# Fitting a minibinder to a sigma-70 factor

A tryptophan sits on one helix of our target, a DNA-directed RNA polymerase sigma-70 factor from Bacteroidales. It belongs to a largely helical site that also holds methionines, phenylalanines and several acidic residues.

The target sequence is: MKETGNIFMSELTEVFSKRQQQFIQFAYSYVRDKEEAEDIVMGAFTNVWEHRNELREDTNISALLLTAIKNRSLNHLQHLEVRMRAEQHIGDIRQKELALRISTLEACDPDKLFCDEIQALVQEAISELPPTSREVFILSRMKNLPNKEIALRLDISVKTVEFHITRSLKQLRVRLKDYQFLWNFL

The starting design, a 63-residue minibinder, is: SLEEFIRTAERVRAALEKVLAQDGSPEDILEARFFASLYRYELRRIAREIERRLDRRRGGGGQ

A model of the two together, with the target as the first chain:
């Protein structure tokens, strides 16, 4: 009866623990400002927490958060677009680049990102990585270890760790090429 | 806003009390970290607003 609040808190803190950096990287890829990206993500978590009593028990928390992050990022970019048009004459290249970021972000579908089928595809793709690359990738992306710590743990150089991460991301992008919206969550 | 900040601070205190209790669980630790992170975010926002207001006063009353 009163356990629903505890289940929700556990799910929210787990998403925070496991996906915060992925959400920040997603926001950063659009707003191109680390502090702003962090604020967007934390604002989304605050908003979900504050409105928690309005949520159904079957709500997908990660999809809800990504939707909030998408909307906050769009607001930021649209505000920037208005300021750029009003305050100075900016070359076509910068205006076109910003418009592309806005249109690309508008096309993102958070509900699709977190469906069971997509998650299974991501897990399968990770399992197909070469063993050392997979271990480096998991330590980096799922355990959030810094590259120096990974290098020490596996007795390899930091440059070798960087190589494995870069190669793994390249392989995953090819494997998941039809799901480009997933790339920031690899 | 101020009420939200105070509520977040109280949640951090309550979460820490659970962690420090002998029956504190791994879930209690994650909850404390979550609320501490929200508190840090709220504090940063307040600090930036204070800096913004100081900058307006320097610009308006300075040189």
């Amino acid at each position: 009866m009163k356990e629903t609040g505890n289940i929700f808190m556990s799910e929210l803190t787990e998403v925070f623990s496991k996906r915060q950096q992925q959400f920040i990287q997603f926001a950063y890829s659009y707003v191109r400002d680390k502090e702003e990206a962090e604020d967007i993500v934390m604002g989304a978590f605050t908003n979900v927490w504050e409105h928690r009593n309005e949520l159904r028990e079957d709500t997908n928390i990660s999809a809800l958060l990504l939707t909030a992050i998408k909307n906050r990022s769009l607001n930021h970019l649209q505000h920037l677009e208005v300021r750029m048009r009003a305050e100075q004459h900016i070359g076509d290249i910068r205006q076109k680049e910003l418009a592309l970021r806005i249109s690309t972000l508008e096309a993102c579908d958070p509900d699709k990102l977190f469906c069971d089928e997509i998650q299974a595809l991501v897990q399968e793709a990770i399992s197909e990585l070469p063993p050392t690359s997979r271990e480096v990738f998991i330590l980096s992306r799922m355990k959030n270890l810094p590259n120096k710590e990974i290098a020490l743990r596996l007795d390899i150089s930091v440059k070798t760790v960087e190589f494995h991460i870069t190669r793994s991301l390249k392989q995953l992008r090819v494997r998941l090429k039809d799901y480009q919206f997933l790339w920031n969550f690899l | 806003s101020l009420e939200e900040f105070i509520r977040t601070a109280e949640r951090v205190r309550a979460a820490l009390e659970k962690v420090l209790a002998q029956d504190g669980s791994p879930e209690d630790i994650l909850e404390a970290r979550f609320f501490a992170s929200l508190y840090r975010y709220e504090l940063r926002r307040i600090a930036r607003e204070i800096e913004r207001r100081l900058d307006r006063r320097r610009g308006g009353g300075g040189q």

That tryptophan is the target's W49, and the binder faces the site mainly with its second helix. In each round, a script makes one or more replacements in the best design so far. All structures and outcomes here come from computation, and none has been measured.

## Round 1: E31I/S37W/R48H

These replacements are spread along the binder's second helix, where E31 rests against target M9, S37 touches target F16, and R48 forms salt bridges with target E35 and D39.

The binder bearing all three is predicted to stick to the target worse than the starting design, which stays. The variant has no reliable pose, so the loss cannot be traced to any one replacement.

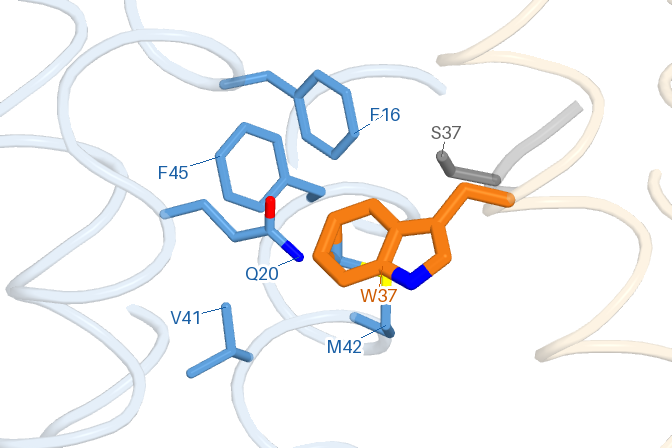
S37W, with the old side chain in gray, the new one in orange, and target F16, Q20, V41, M42 and F45 in blue. Each close-up shows one of several predicted models, with close polar atoms joined by dashes; the description keeps to bonds found in a majority of the models.

## Round 2: R48K

Binder R48, the partner of target E35 and D39, becomes lysine.

In the modelled complex, the R48K variant binds about as favorably as the starting design. Lysine keeps both salt bridges, suggesting that either long, positive side chain can serve this acidic patch. The design retains arginine.

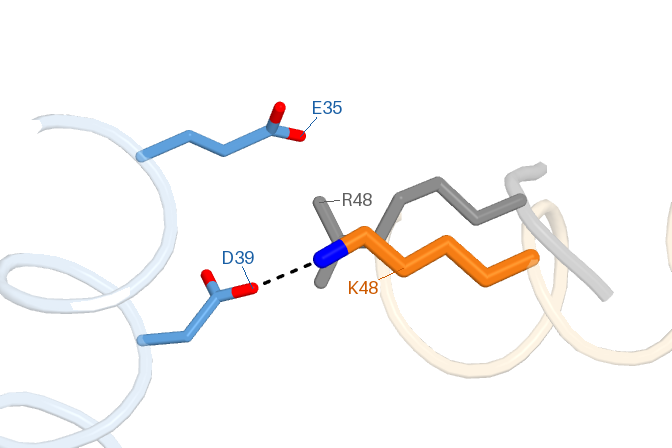
R48K beside target E35 and D39.

## Round 3: F34Y

F34, on the binder's second helix, nestles among target M9, L12, T13, F16 and F45. Tyrosine adds a hydroxyl to its ring.

Applied to the starting design, F34Y is predicted to disfavor binding strongly, and it is dropped. No dependable pose emerges. This mostly nonpolar pocket may have neither room nor a hydrogen-bond partner for the hydroxyl.

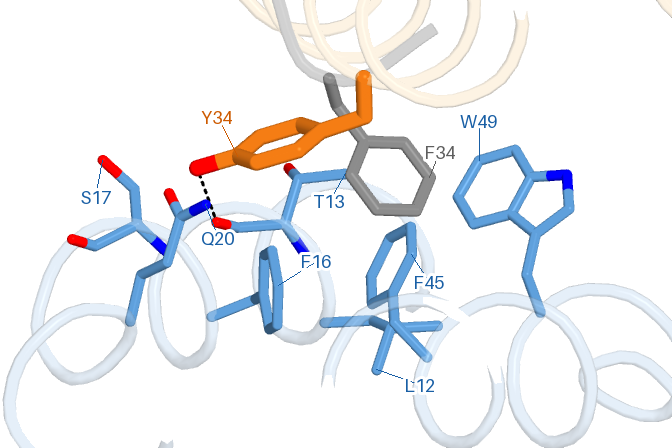
F34Y among target residues including L12, T13, F16, F45 and W49.

## Round 4: L38E

One turn along the same helix, binder L38 lies against target W49.

Modelled with the target, the L38E variant appears to be a far weaker binder than the starting design, so leucine stays. The new contacts are uncertain, but a carboxylate is costly to pull out of water and probably a poor substitute for leucine beside a tryptophan ring.

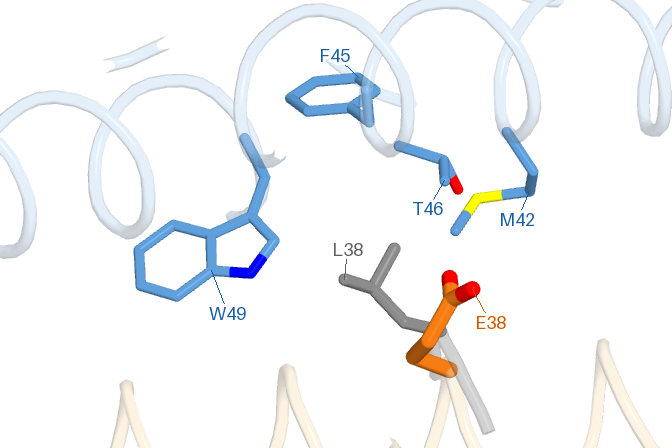
L38E, laid onto the earlier design's pose, with target M42, F45, T46 and W49.

## Round 5: E42S

E42, on the binder's second helix, sits near another negative charge, target E50.

The binder bearing E42S is expected to stick about as well as the starting design, and the replacement is not kept. Serine makes no lasting contact. Elsewhere, binder E4 settles against target E50, while binder E31 leaves target M9. Simply removing this like-charge pairing seems to buy little.

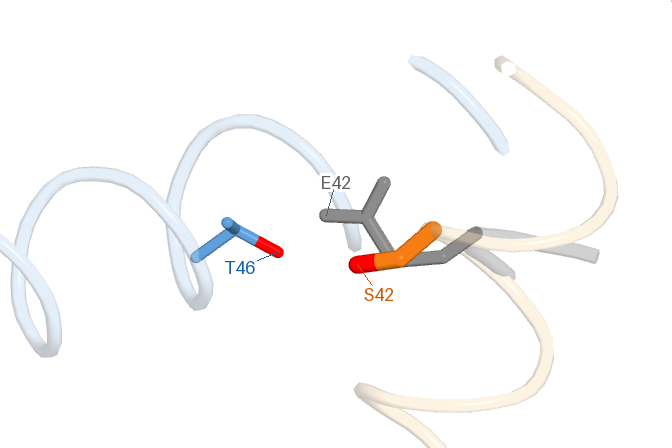
E42S next to target T46.

## Round 6: K18E

This replacement reverses a charge on the binder's first helix, where K18 has no regular contact with the target.

In the computed complex, the K18E variant binds far more favorably than the starting design and becomes the best design so far.

E18 makes no stable contact either, so its own contacts do not explain the gain. The differences lie elsewhere: binder R11 forms a salt bridge with target E50, binder A15 meets target W49, and binder E31 reaches target T13. Binder E4 and E42 no longer crowd target E50, nor does binder R11 crowd target R52. The charge reversal may let the helices seat themselves differently.

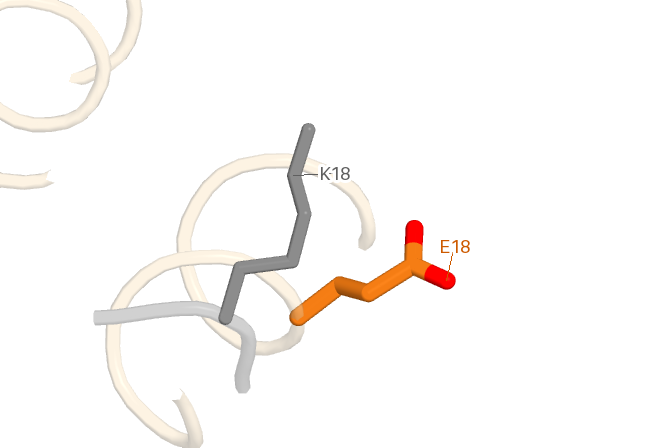
K18E, with the old binder laid onto the new pose and no target residue near enough to draw.

## Round 7: T8S/E31W/R48P

On the binder's first helix, T8 just grazes target T46 and E50. On the second, E31 lies against target M9 and T13, and R48 pairs with target E35 and D39.

Applied to the best design so far, this combination is predicted to disfavor binding heavily and is set aside. The variant cannot be placed with confidence. Proline removes a positive charge and tends to break helices, and tryptophan adds considerable bulk, but this round cannot separate the effects.

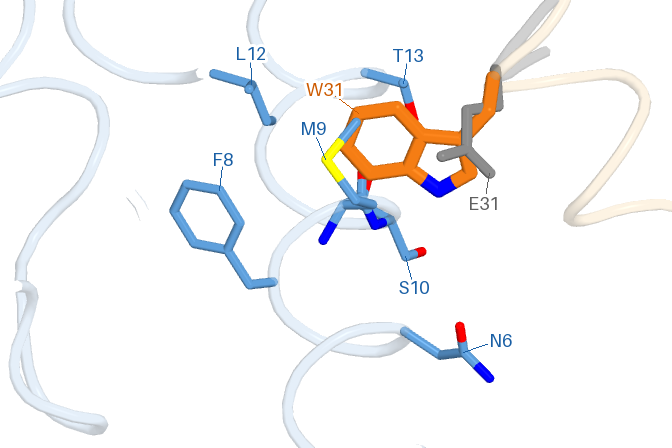
E31W, laid onto the earlier design's pose, with target residues including M9, L12 and T13.

## Round 8: E31W

Now binder E31, the neighbor of target M9 and T13, becomes tryptophan with no other change.

Modelled in the complex, the E31W variant looks much weaker than the best design so far, so E31 remains. Again there is no trustworthy pose; the large, rigid ring may not fit where a flexible glutamate does. E31W could therefore account for the loss in round 7, although that does not clear T8S or R48P.

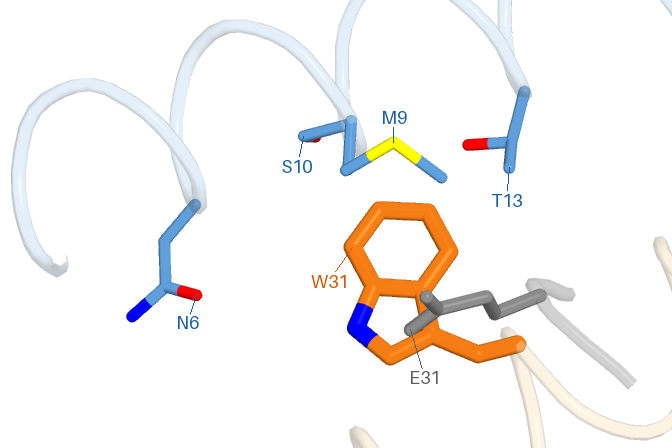
E31W near target N6, M9, S10 and T13.

## Round 9: R40K/R48K/E51R

All three positions lie on the binder's second helix. R40 and E51 have no persistent target contacts, while R48 leans on target E35 and forms salt bridges with it and target D39.

The binder bearing these replacements is predicted to stick far worse than the best design so far, and none is kept. K48 bridges only to target D39. Binder R11 also loses its salt bridge with target E50, and binder A15 leaves target W49. R48K alone made little difference in round 2, but that was before K18E, so the cause here remains open.

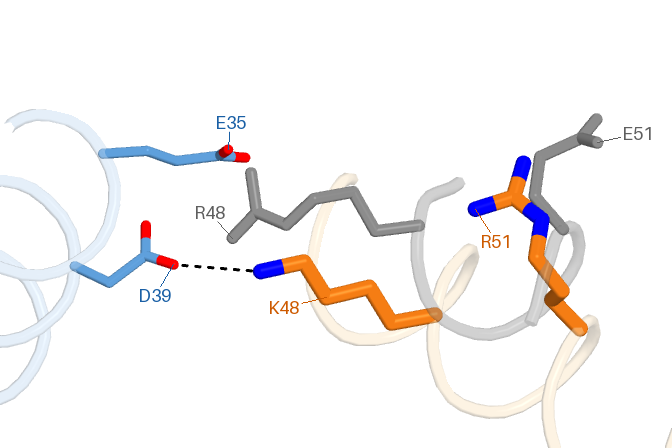
R48K and E51R with target E35 and D39.

## Round 10: F34S

Binder F34, still surrounded by target M9, L12, T13, F16 and F45, becomes serine.

In the modelled complex, the F34S variant binds far less favorably than the best design so far and is discarded. Its pose is unresolved, but a small polar side chain would presumably leave the pocket unfilled. Together with F34Y, this suggests that the pocket needs nonpolar bulk of a particular size.

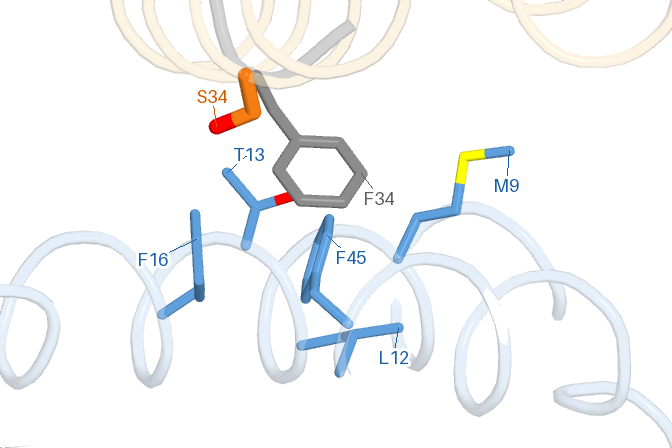
F34S with target M9, L12, T13, F16 and F45.

## Round 11: S37W/Y41M/E42Y

In the middle of the binder's second helix, S37 touches target F16, Y41 now lies against target E38 and M42, and E42 hydrogen-bonds to target T46.

Applied together, these replacements are predicted to favor binding over the best design so far, and all three are carried forward alongside K18E.

W37 spreads across target F16, Q20, V41, M42 and F45. M41 stays against target M42, while Y42 covers target M42 and T46 and preserves the hydrogen bond. Binder R44 gains packing and a salt bridge with target E38, though binder R11 comes away from target W49.

Fuller coverage of nonpolar surface is a plausible reason, but the credit belongs to the set. S37W also appeared in the losing combination of round 1, which shows how little a group's result says about one member.

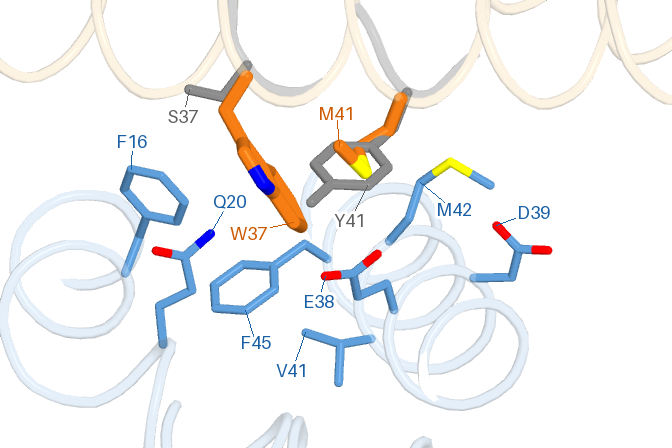
S37W and Y41M with target residues including F16, Q20, E38, M42 and F45.

## Round 12: V12M/E31Y/W37R

V12, on the binder's first helix, touches target W49. Binder E31 meets target M9 and T13, and binder W37 covers the patch around target F16, M42 and F45.

Modelled with the target, this variant seems a far weaker binder than the best design so far and is not kept.

The pose shifts. M12 lands on target T46, Y31 hydrogen-bonds to target T13 and lies against target F16 and W49, and R37 offers only a hydrogen bond to target Q20. Binder F34 loses target M9, L12 and T13. The lost packing probably outweighs new contacts, including a salt bridge from binder E18 to target R52.

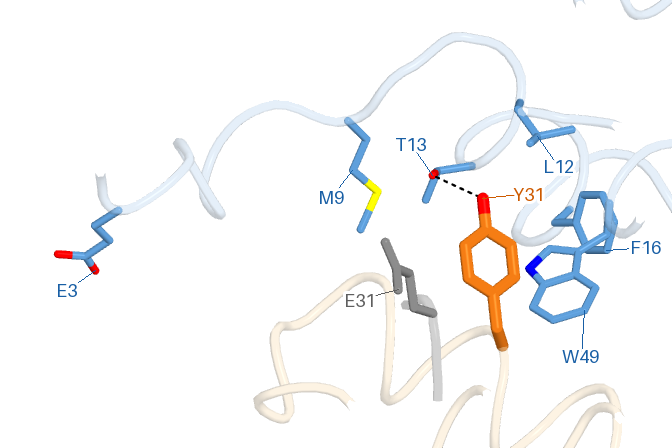
E31Y with target residues including M9, T13, F16 and W49.

## Round 13: D28A

D28, on the binder's second helix, has no consistent partner on the target.

The binder bearing D28A is expected to stick about as well as the best design so far, which keeps D28. Alanine finds no partner either, so this side chain probably contributes little to the interface.

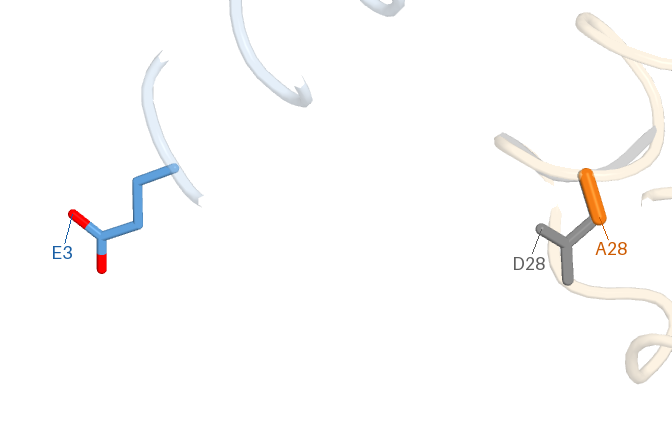
D28A with target E3.

## Round 14: V12H/M41N/Y42H

Binder V12 rests on target W49. Binder M41 and Y42 both touch target M42, and Y42 also contacts and hydrogen-bonds to target T46.

In the computed complex, this variant binds far less favorably than the best design so far and is dropped. H12 touches target T46 and W49, and N41 and H42 still reach target M42. However, H42 loses target T46, and binder R44 no longer lies against target E38. More polar side chains may suit this surface poorly even when they touch it, though no single replacement can be blamed.

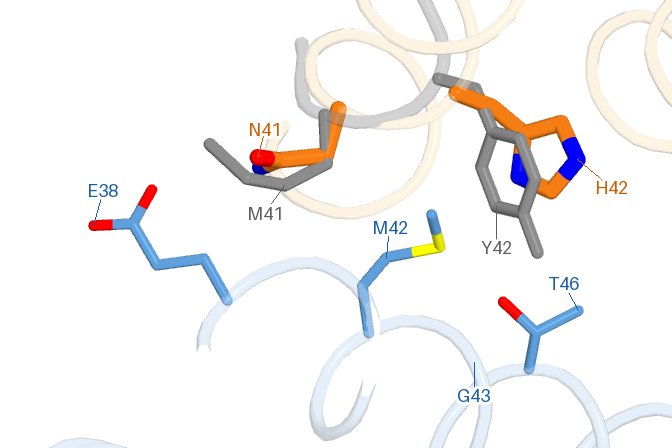
Y42H and M41N with target E38, M42, G43 and T46.

## Round 15: R33H

R33, on the binder's second helix, only brushes target F16.

Applied to the best design so far, R33H is predicted to be roughly neutral for binding, and arginine stays. Histidine makes the same glancing contact, consistent with a position on the rim of the interface.

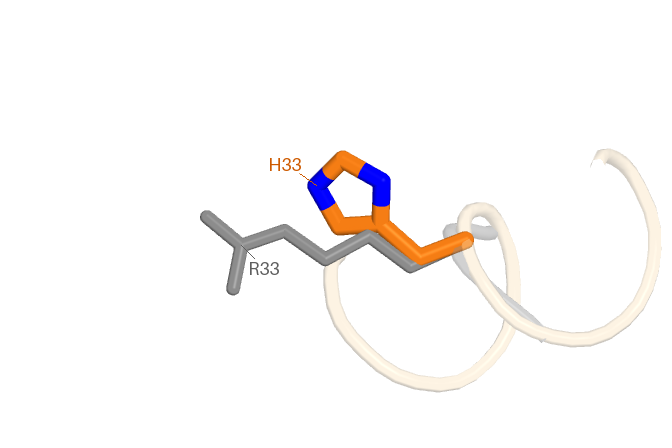
R33H, with no target residue near enough to draw.

## What this target wants from a binder

The best design overall carries K18E/S37W/Y41M/E42Y. It is predicted to bind far better than the start, and its interface is modelled with confidence.

Its sequence is: SLEEFIRTAERVRAALEEVLAQDGSPEDILEARFFAWLYRMYLRRIAREIERRLDRRRGGGGQ

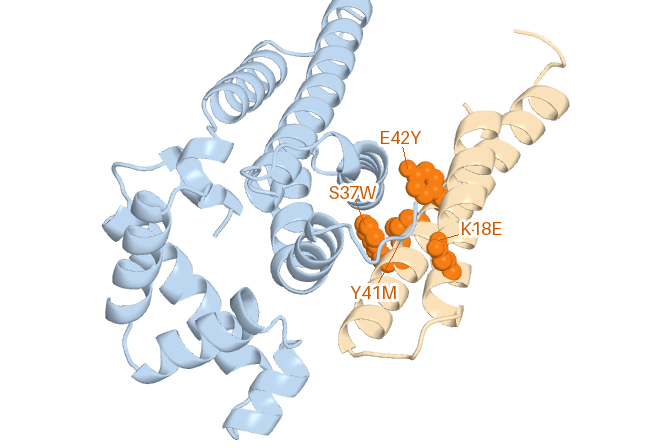
The final complex, with the target in pale blue, the binder in pale orange, and side chains that differ from the start as orange spheres.

The predictions favor a nonpolar core on the binder's second helix. The clearest preference is for phenylalanine at 34, in the pocket around target M9, L12, F16 and F45, with binder F35 nearby on target M9 and W49. Tryptophan at 37, methionine at 41 and tyrosine at 42 are favored as a group, surrounding target M42 and supplying a hydrogen bond to target T46.

On the binder's first helix, the small nonpolar V12 and A15 meet target W49, and glutamate is favored over lysine at 18, apparently for indirect reasons. Positive side chains match the site's acidic edges: binder R11 pairs with target E50, binder R44 with target E38 and D39, and binder R45 and R48 with target D39.

The predictions argue against tyrosine or serine at binder position 34, tryptophan at 31 and glutamate at 38. They also disfavor proline at 48 and swapping the residues at 12, 37, 41 and 42 for more polar ones, though that evidence comes only from combinations. Positions 28 and 33 tolerate the replacements tried and look like the safer places to vary.